Side-chain substitutions in a minibinder against a TfoX/Sxy family protein

The surface covered by the binder lay across several strands and adjoining loops of a bacterial TfoX/Sxy family protein. It combined aromatic, methionine and isoleucine side chains with positively charged arginine and lysine. The binder, an 80-residue miniprotein, met it with two helices and the loop between them.

Target sequence: MAVSSEYLDYLLEGLAPLGPVGVRRMFSGKGLFLDGMMFAIVIDDELWLKVDGENRPRFLARDLAPFSYQRAGKTATMNYYRAPEEALDSPDVLLDWARSALGAALRARAAQGNPRPPKPTRPRRSRLRT

Starting binder sequence: GEEELEKKILKKAFKLAKKKFKDVVEKEEAEDGGKPLTPEQKEFGKFMIFKKIKKKLKKKGFKNVTFDEVKAIVEEIAKQ

The two are predicted to dock like this:
């Protein structure tokens, strides 16, 4: 089991002030989405937050490592960094760091030529409710 | 030495995994109602597959694994 329900419930409760955070299964992990933008990944009960050039210094100052692997003798990384440990003990800290990740996701979407999402109009084919 | 053996085995295993990755993506998309994965999500998938392969090979020990076993491990993980 890559993500425990207790871990995920803690995260979603603390992130609720951001809005209706969605969860999608991804390769034995979970992606966290707001307005169709992925801003976090959860795997093996670890939280990884989206990073760009604007928020990266905050992570580097804490020696938080990027999501990485070895490929052909080189280290490849993703622009997702480990959340600080205290975020798992404090919803206020979690929310603060997650806002930084959401900022990176918003900037990435803006760079793709989507200046602002309208209020969500759910794609009927892809929207699921329990 | 052991470092050279490890590099050789991992290089072979990752090459095999790359050949399987299109099938892995197609399976993941089908399980999620056919919704296409973004390039970011595909990169995450590659990382997860390579990490699982390396972990399993390291647990067996690079001296203790044949190339047929490497292939079997890659295929097992690609099906997950």
């Amino acid at each position: 089991m890559a993500v425990s329900s207790e871990y995920l419930d803690y995260l979603l409760e603390g992130l609720a002030p951001l809005g209706p955070v969605g969860v999608r299964r991804m390769f034995s992990g979970k992606g966290l989405f707001l307005d169709g933008m992925m801003f976090a990944i959860v795997i093996d009960d670890e939280l990884w937050l989206k990073v760009d050039g604007e928020n990266r210094p905050r992570f580097l100052a804490r020696d938080l490592a990027p999501f990485s692997y070895q490929r052909a003798g080189k280290t490849a990384t993703m622009n997702y960094y480990r959340a600080p440990e205290e975020a798992l003990d404090s919803p206020d800290v979690l929310l603060d760091w997650a806002r930084s990740a959401l900022g990176a996701a918003l900037r990435a979407r803006a760079a793709q030529g989507n200046p602002r999402p309208p209020k969500p109009t759910r794609p009927r084919r892809s929207r699921l409710r329990t | 030495g052991e470092e050279e053996l490890e590099k050789k085995i991992l290089k072979k295993a990752f090459k095999l995994a790359k050949k399987k990755f299109k099938d892995v993506v197609e399976k993941e998309e089908a399980e999620d109602g056919g919704k296409p994965l973004t390039p970011e999500q595909k990169e995450f998938g590659k990382f997860m597959i390579f990490k699982k392969i390396k972990k399993k090979l390291k647990k067996k020990g690079f001296k203790n694994v044949t190339f047929d076993e490497v292939k079997a491990i890659v295929e097992e993980i690609a099906k997950q």

All structures and binding effects described here were predicted by computation, and none was measured. Each mutant was made from the current lead, meaning the best design up to that point, which was initially the starting design.

E40M replaced a glutamate in the binder's second helix that formed a salt bridge with target K50, hydrogen-bonded to target Y80 and lay against target M38. Carrying E40M, the modelled complex appeared less stable than that of the starting design. No reliable binding geometry emerged, but methionine can make neither polar interaction as glutamate did, which probably explained the loss.

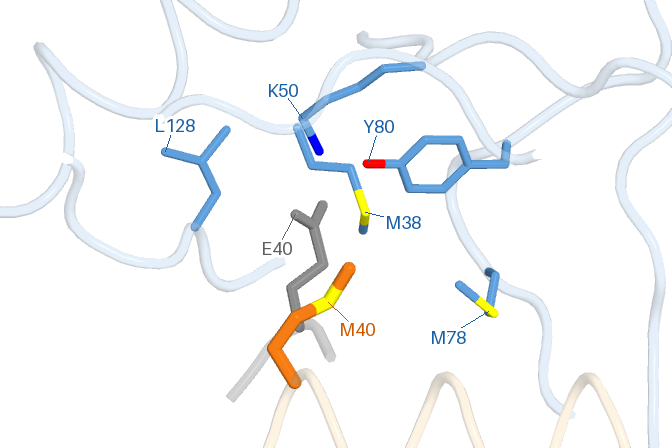
Binder substitution E40M is shown with the old side chain in gray, the new one in orange, and target residues including M38, K50 and Y80 in blue. Dashes in these pictures mark polar contacts in a single prediction; the discussion ignores those that don't recur across predictions.

E43W changed a glutamate on the same helix that only grazed target Y69, R71 and M78. This substitution was expected to lower affinity for the target. The mutant could not be placed with confidence; the large indole may have lacked room at this position.

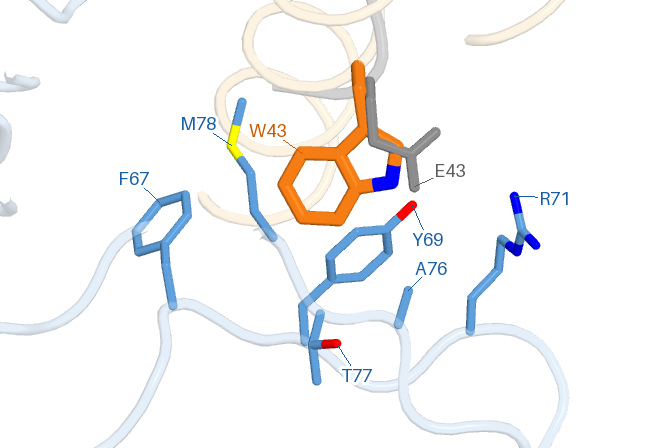
Binder substitution E43W is shown among target residues including Y69, R71 and M78.

G45E added a side chain where a second-helix glycine had lightly touched target F27. The mutant was predicted to bind less avidly than the current lead. Its placement was uncertain, although a charged group would plausibly be hard to accommodate beside that nonpolar ring.

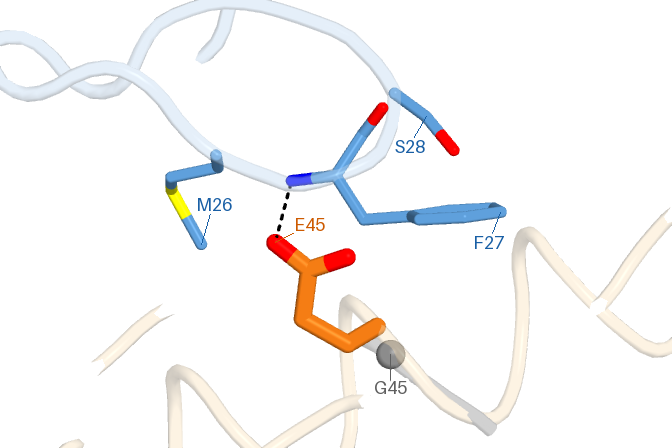
Binder substitution G45E is shown beside target M26, F27 and S28.

F50I exchanged a second-helix phenylalanine that rested on target Y69 and R71. With isoleucine there, the computed complex appeared far less stable. No dependable arrangement was found, so contacts could not explain the result. A nonpolar, beta-branched side chain may have suited neither the helix nor these partly polar neighbours.

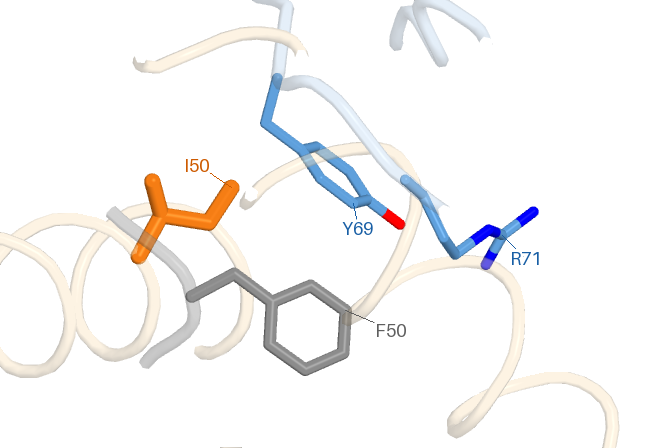
Binder substitution F50I is overlaid on the earlier design's pose, with target Y69 and R71.

E31K, F50N and K54Q were introduced together. In the binder, first-helix E31 had formed a salt bridge with target R25, F50 had rested on target Y69 and R71, and second-helix K54 had scarcely reached target Q70. The combination was expected to raise affinity greatly, and it became the current lead. N50 hydrogen-bonded to target Y69 and Q54 to the backbone of target Q70, while K31 held no steady contact. Elsewhere, binder E28, Q41 and M48 gained contacts with target M26, F33 and F67, respectively. The two amides may have supplied well-placed hydrogen bonds along this strand, but no single substitution could be credited.

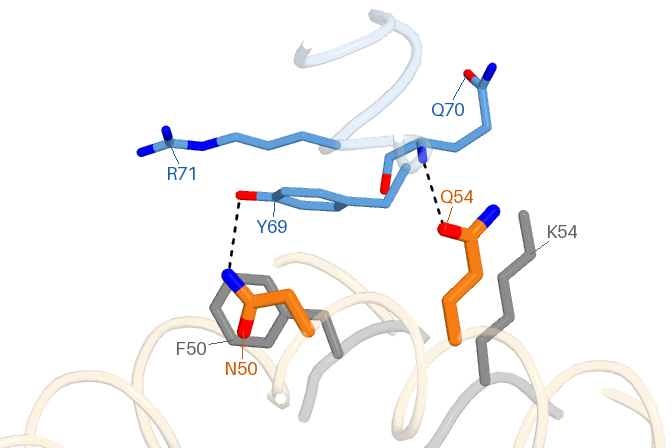
Binder substitutions F50N and K54Q are shown with target Y69, Q70 and R71.

E28P replaced a first-helix glutamate that lay against target M26 and F27 and hydrogen-bonded to the latter's backbone. The mutant was predicted to bind far less avidly than the current lead. It had no trustworthy bound structure. Proline probably both removed the hydrogen bond and distorted the helix.

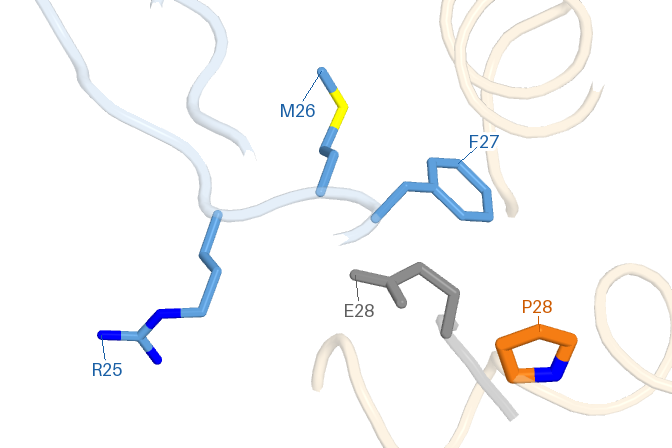
Binder substitution E28P is overlaid on the earlier design's pose, with target R25, M26 and F27.

Q41M altered a second-helix glutamine that touched target M26, F33 and M38. Carrying Q41M, the modelled complex appeared more stable, and the substitution was kept. The methionine lay against target R24, M26 and F33, a largely nonpolar setting that probably favored it over an amide. Binder E3 and E6 also reached target A72, with E6 bonding to its backbone, while binder F14, D32 and F44 lost some packing.

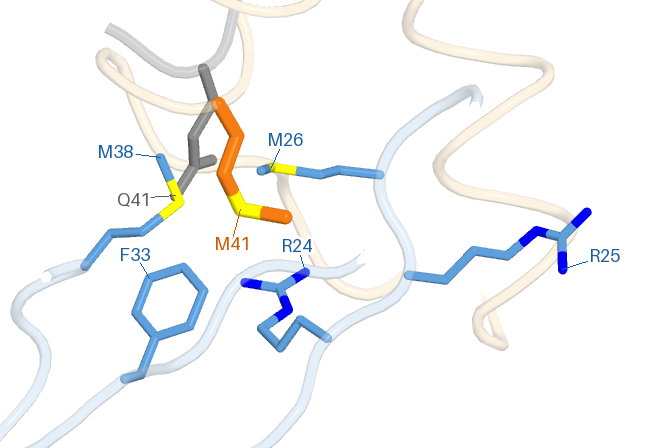
Binder substitution Q41M is shown among target residues including R24, M26, F33 and M38.

D32F replaced an aspartate in the binder's loop that formed a salt bridge with target R24. The change was expected to lower affinity. Phenylalanine still touched the arginine, but this apparently did not make up for the charge pair. Binder F14 and N50 regained contact with target Y69, whereas E3 and E6 lost their hold on target A72.

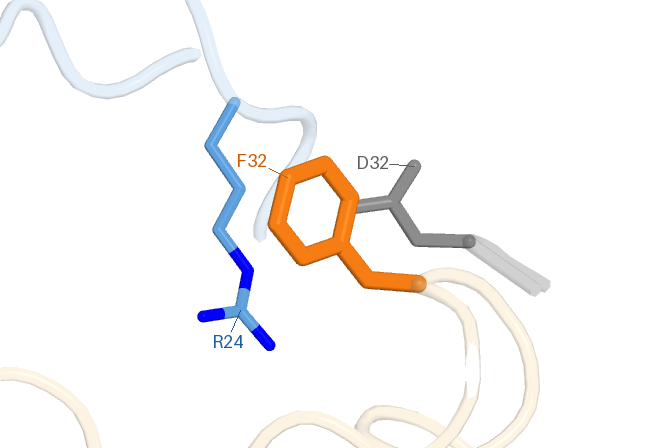
Binder substitution D32F is shown beside target R24.

K51W changed a second-helix lysine that leaned on target Y69. The mutant was predicted to bind less avidly than the current lead. Tryptophan touched the same tyrosine and found no new partner, while binder Q54 lost its hydrogen bond to target Q70 and binder E3 left target A72. The rigid ring may have displaced these contacts.

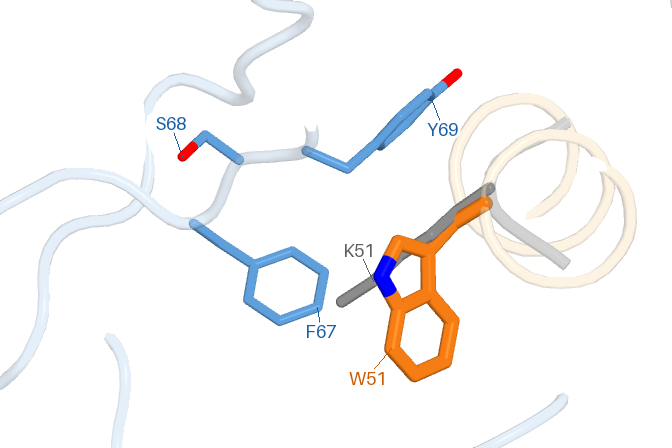
Binder substitution K51W is shown with target F67, S68 and Y69.

F14P removed a first-helix phenylalanine that lay against target R71. With proline in its place, the computed complex appeared less stable. The new residue had no lasting contact, and binder E3 and E6 parted from target A72, suggesting that proline had disturbed the helix as well as removing the ring.

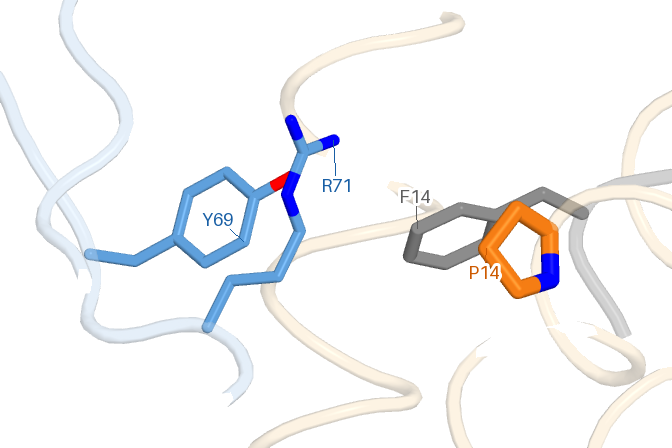
Binder substitution F14P is shown near target Y69 and R71.

K51M again replaced the binder lysine that leaned on target Y69. This substitution was expected to raise affinity, and the mutant became the current lead. Methionine touched both F67 and Y69 of the target, although binder F47 lost contact with target S68. A flexible, uncharged chain apparently fitted the two rings better than lysine or tryptophan had.

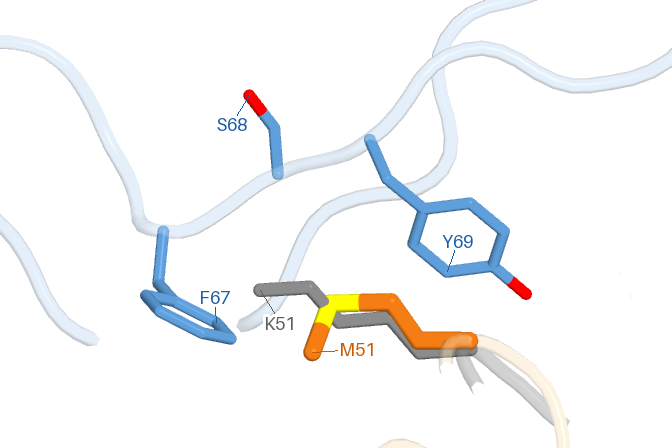
Binder substitution K51M is shown with target F67, S68 and Y69.

K7Y changed a first-helix lysine that only brushed target A72. The mutant was predicted to bind about as avidly as the current lead, which was retained. Tyrosine made similarly marginal contact, so its ring probably had little to engage.

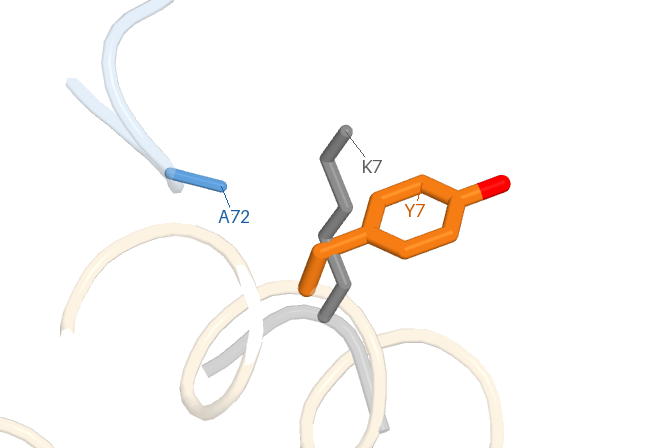
Binder substitution K7Y is shown near target A72.

M41E, F47N and Q54F altered the second helix together. Binder M41 had touched target R24, M26 and F33; F47 had sat among target F67, Y69, A76, T77 and M78; and Q54 had touched target Y69 and R71 while bonding to the Q70 backbone. Carrying all three, the modelled complex appeared far less stable. No reliable structure resulted. Lost nonpolar packing and a lost hydrogen bond were plausible causes, but their shares could not be separated.

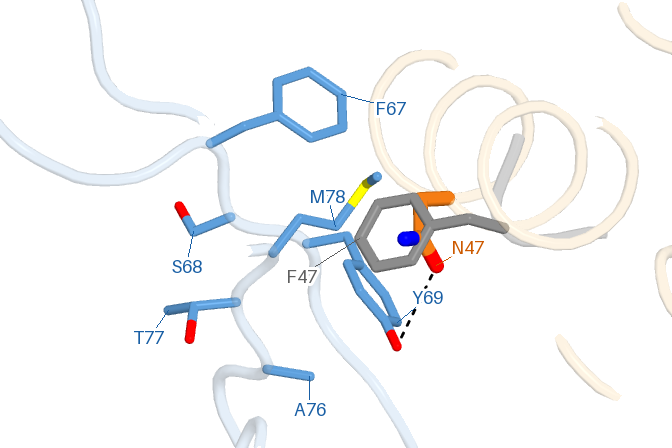
Binder substitution F47N is shown among target residues including F67, Y69, A76, T77 and M78.

K7A shortened the binder lysine that brushed target A72. The substitution was expected to leave affinity essentially intact, and it was not carried forward. Alanine also barely reached the target. Together with the tyrosine result, this suggested that side-chain size and charge mattered little here.

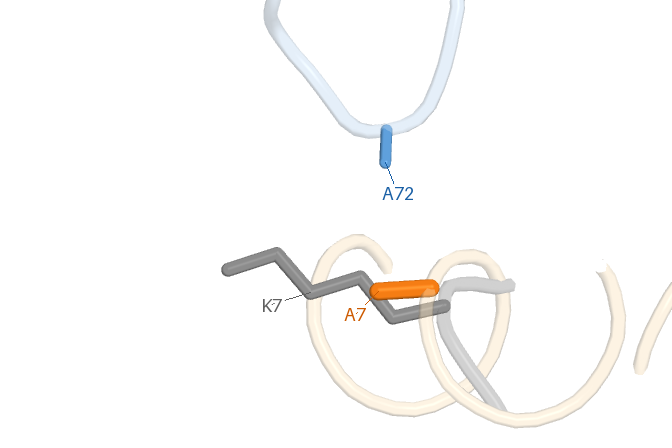
Binder substitution K7A is shown near target A72.

E28K, K31E and M48N were combined in one mutant. In the current lead, E28 formed a salt bridge with target R25 besides its contacts with target M26 and F27, K31 lay against that same arginine despite their like charges, and M48 touched target F67. The mutant was predicted to bind less avidly. K28 kept only packing against target F27, E31 had no steady partner, and N48 hydrogen-bonded to target S28. Moving the acid along the helix thus did not preserve the salt bridge, though the lost backbone bond and methionine contact may also have contributed.

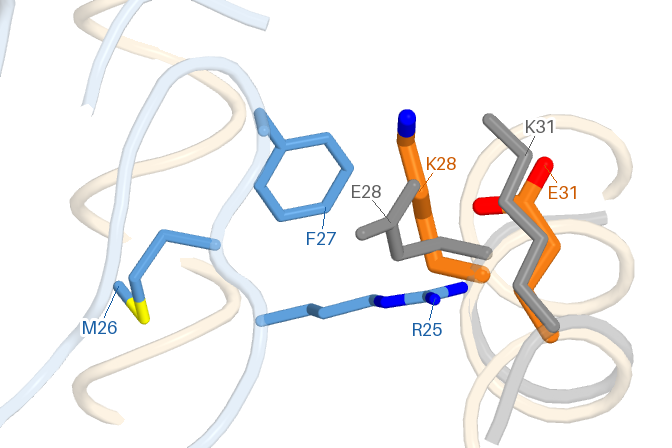
Binder substitutions E28K and K31E are shown with target R25, M26 and F27.

M41E, M51W and K52R were also made together. Binder M41 had touched target R24, M26 and F33, M51 had spanned target F67 and Y69, and K52 had grazed target S28. With these substitutions, the computed complex appeared far less stable than that of the current lead. The binder shifted: E41 formed a salt bridge with target R24, W51 touched target I43, F67 and Y69, and R52 bonded to the backbone of target S28. These gains were perhaps outweighed by position 41 leaving target F33 and by binder E3 and E6 leaving target A72, but the contacts did not clearly explain so large a decline.

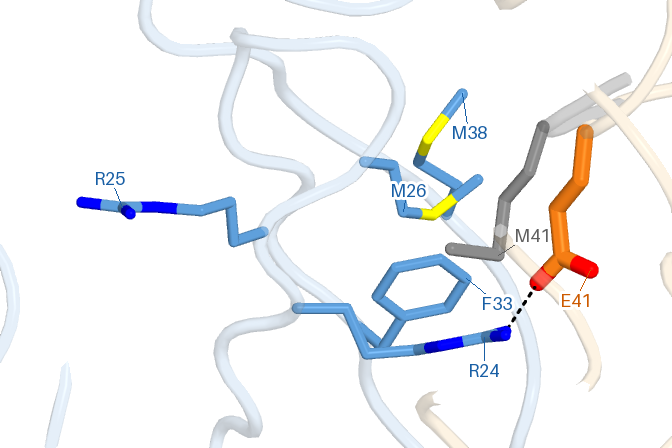
Binder substitution M41E is shown among target residues including R24, M26 and F33.

The best design overall carried E31K, Q41M, F50N, K51M and K54Q, and was predicted to bind far more strongly than the starting design, with a confidently modelled interface.

Final binder sequence: GEEELEKKILKKAFKLAKKKFKDVVEKEEAKDGGKPLTPEMKEFGKFMINMKIQKKLKKKGFKNVTFDEVKAIVEEIAKQ

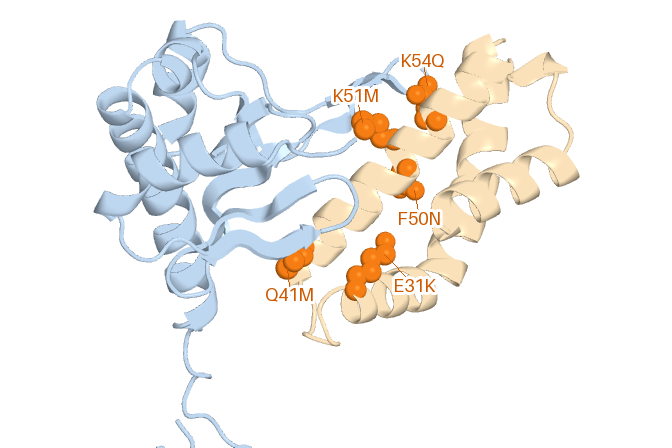
The whole final complex is shown with the target in pale blue, the binder in pale orange, and side chains that differ from the start as orange spheres.

Taken together, the predictions favored a nonpolar face on the binder's second helix. Methionine was preferred at position 41, against target M26 and F33, and at position 51, against target F67 and Y69. Between them, binder F44 and F47 made broad contacts and M48 touched target F67, although none of these three was varied alone. Polar interactions bordered this face: binder E40 paired with target K50 and Y80, D32 with target R24, and E28 with target R25 and the F27 backbone, while Q54 bonded to the backbone of target Q70. Binder K31, N50 and Q54 were supported only as a set, and N50 was not among the final contacts. Position 7 tolerated both a large and a small replacement.

The predictions disfavored removing the binder's acids at 32 or 40, placing proline at 14 or 28, introducing tryptophan at 43 or 51, and putting glutamate at 45 or isoleucine at 50. Glutamate at 41 appeared only in combinations, both of which were predicted to bind far more weakly.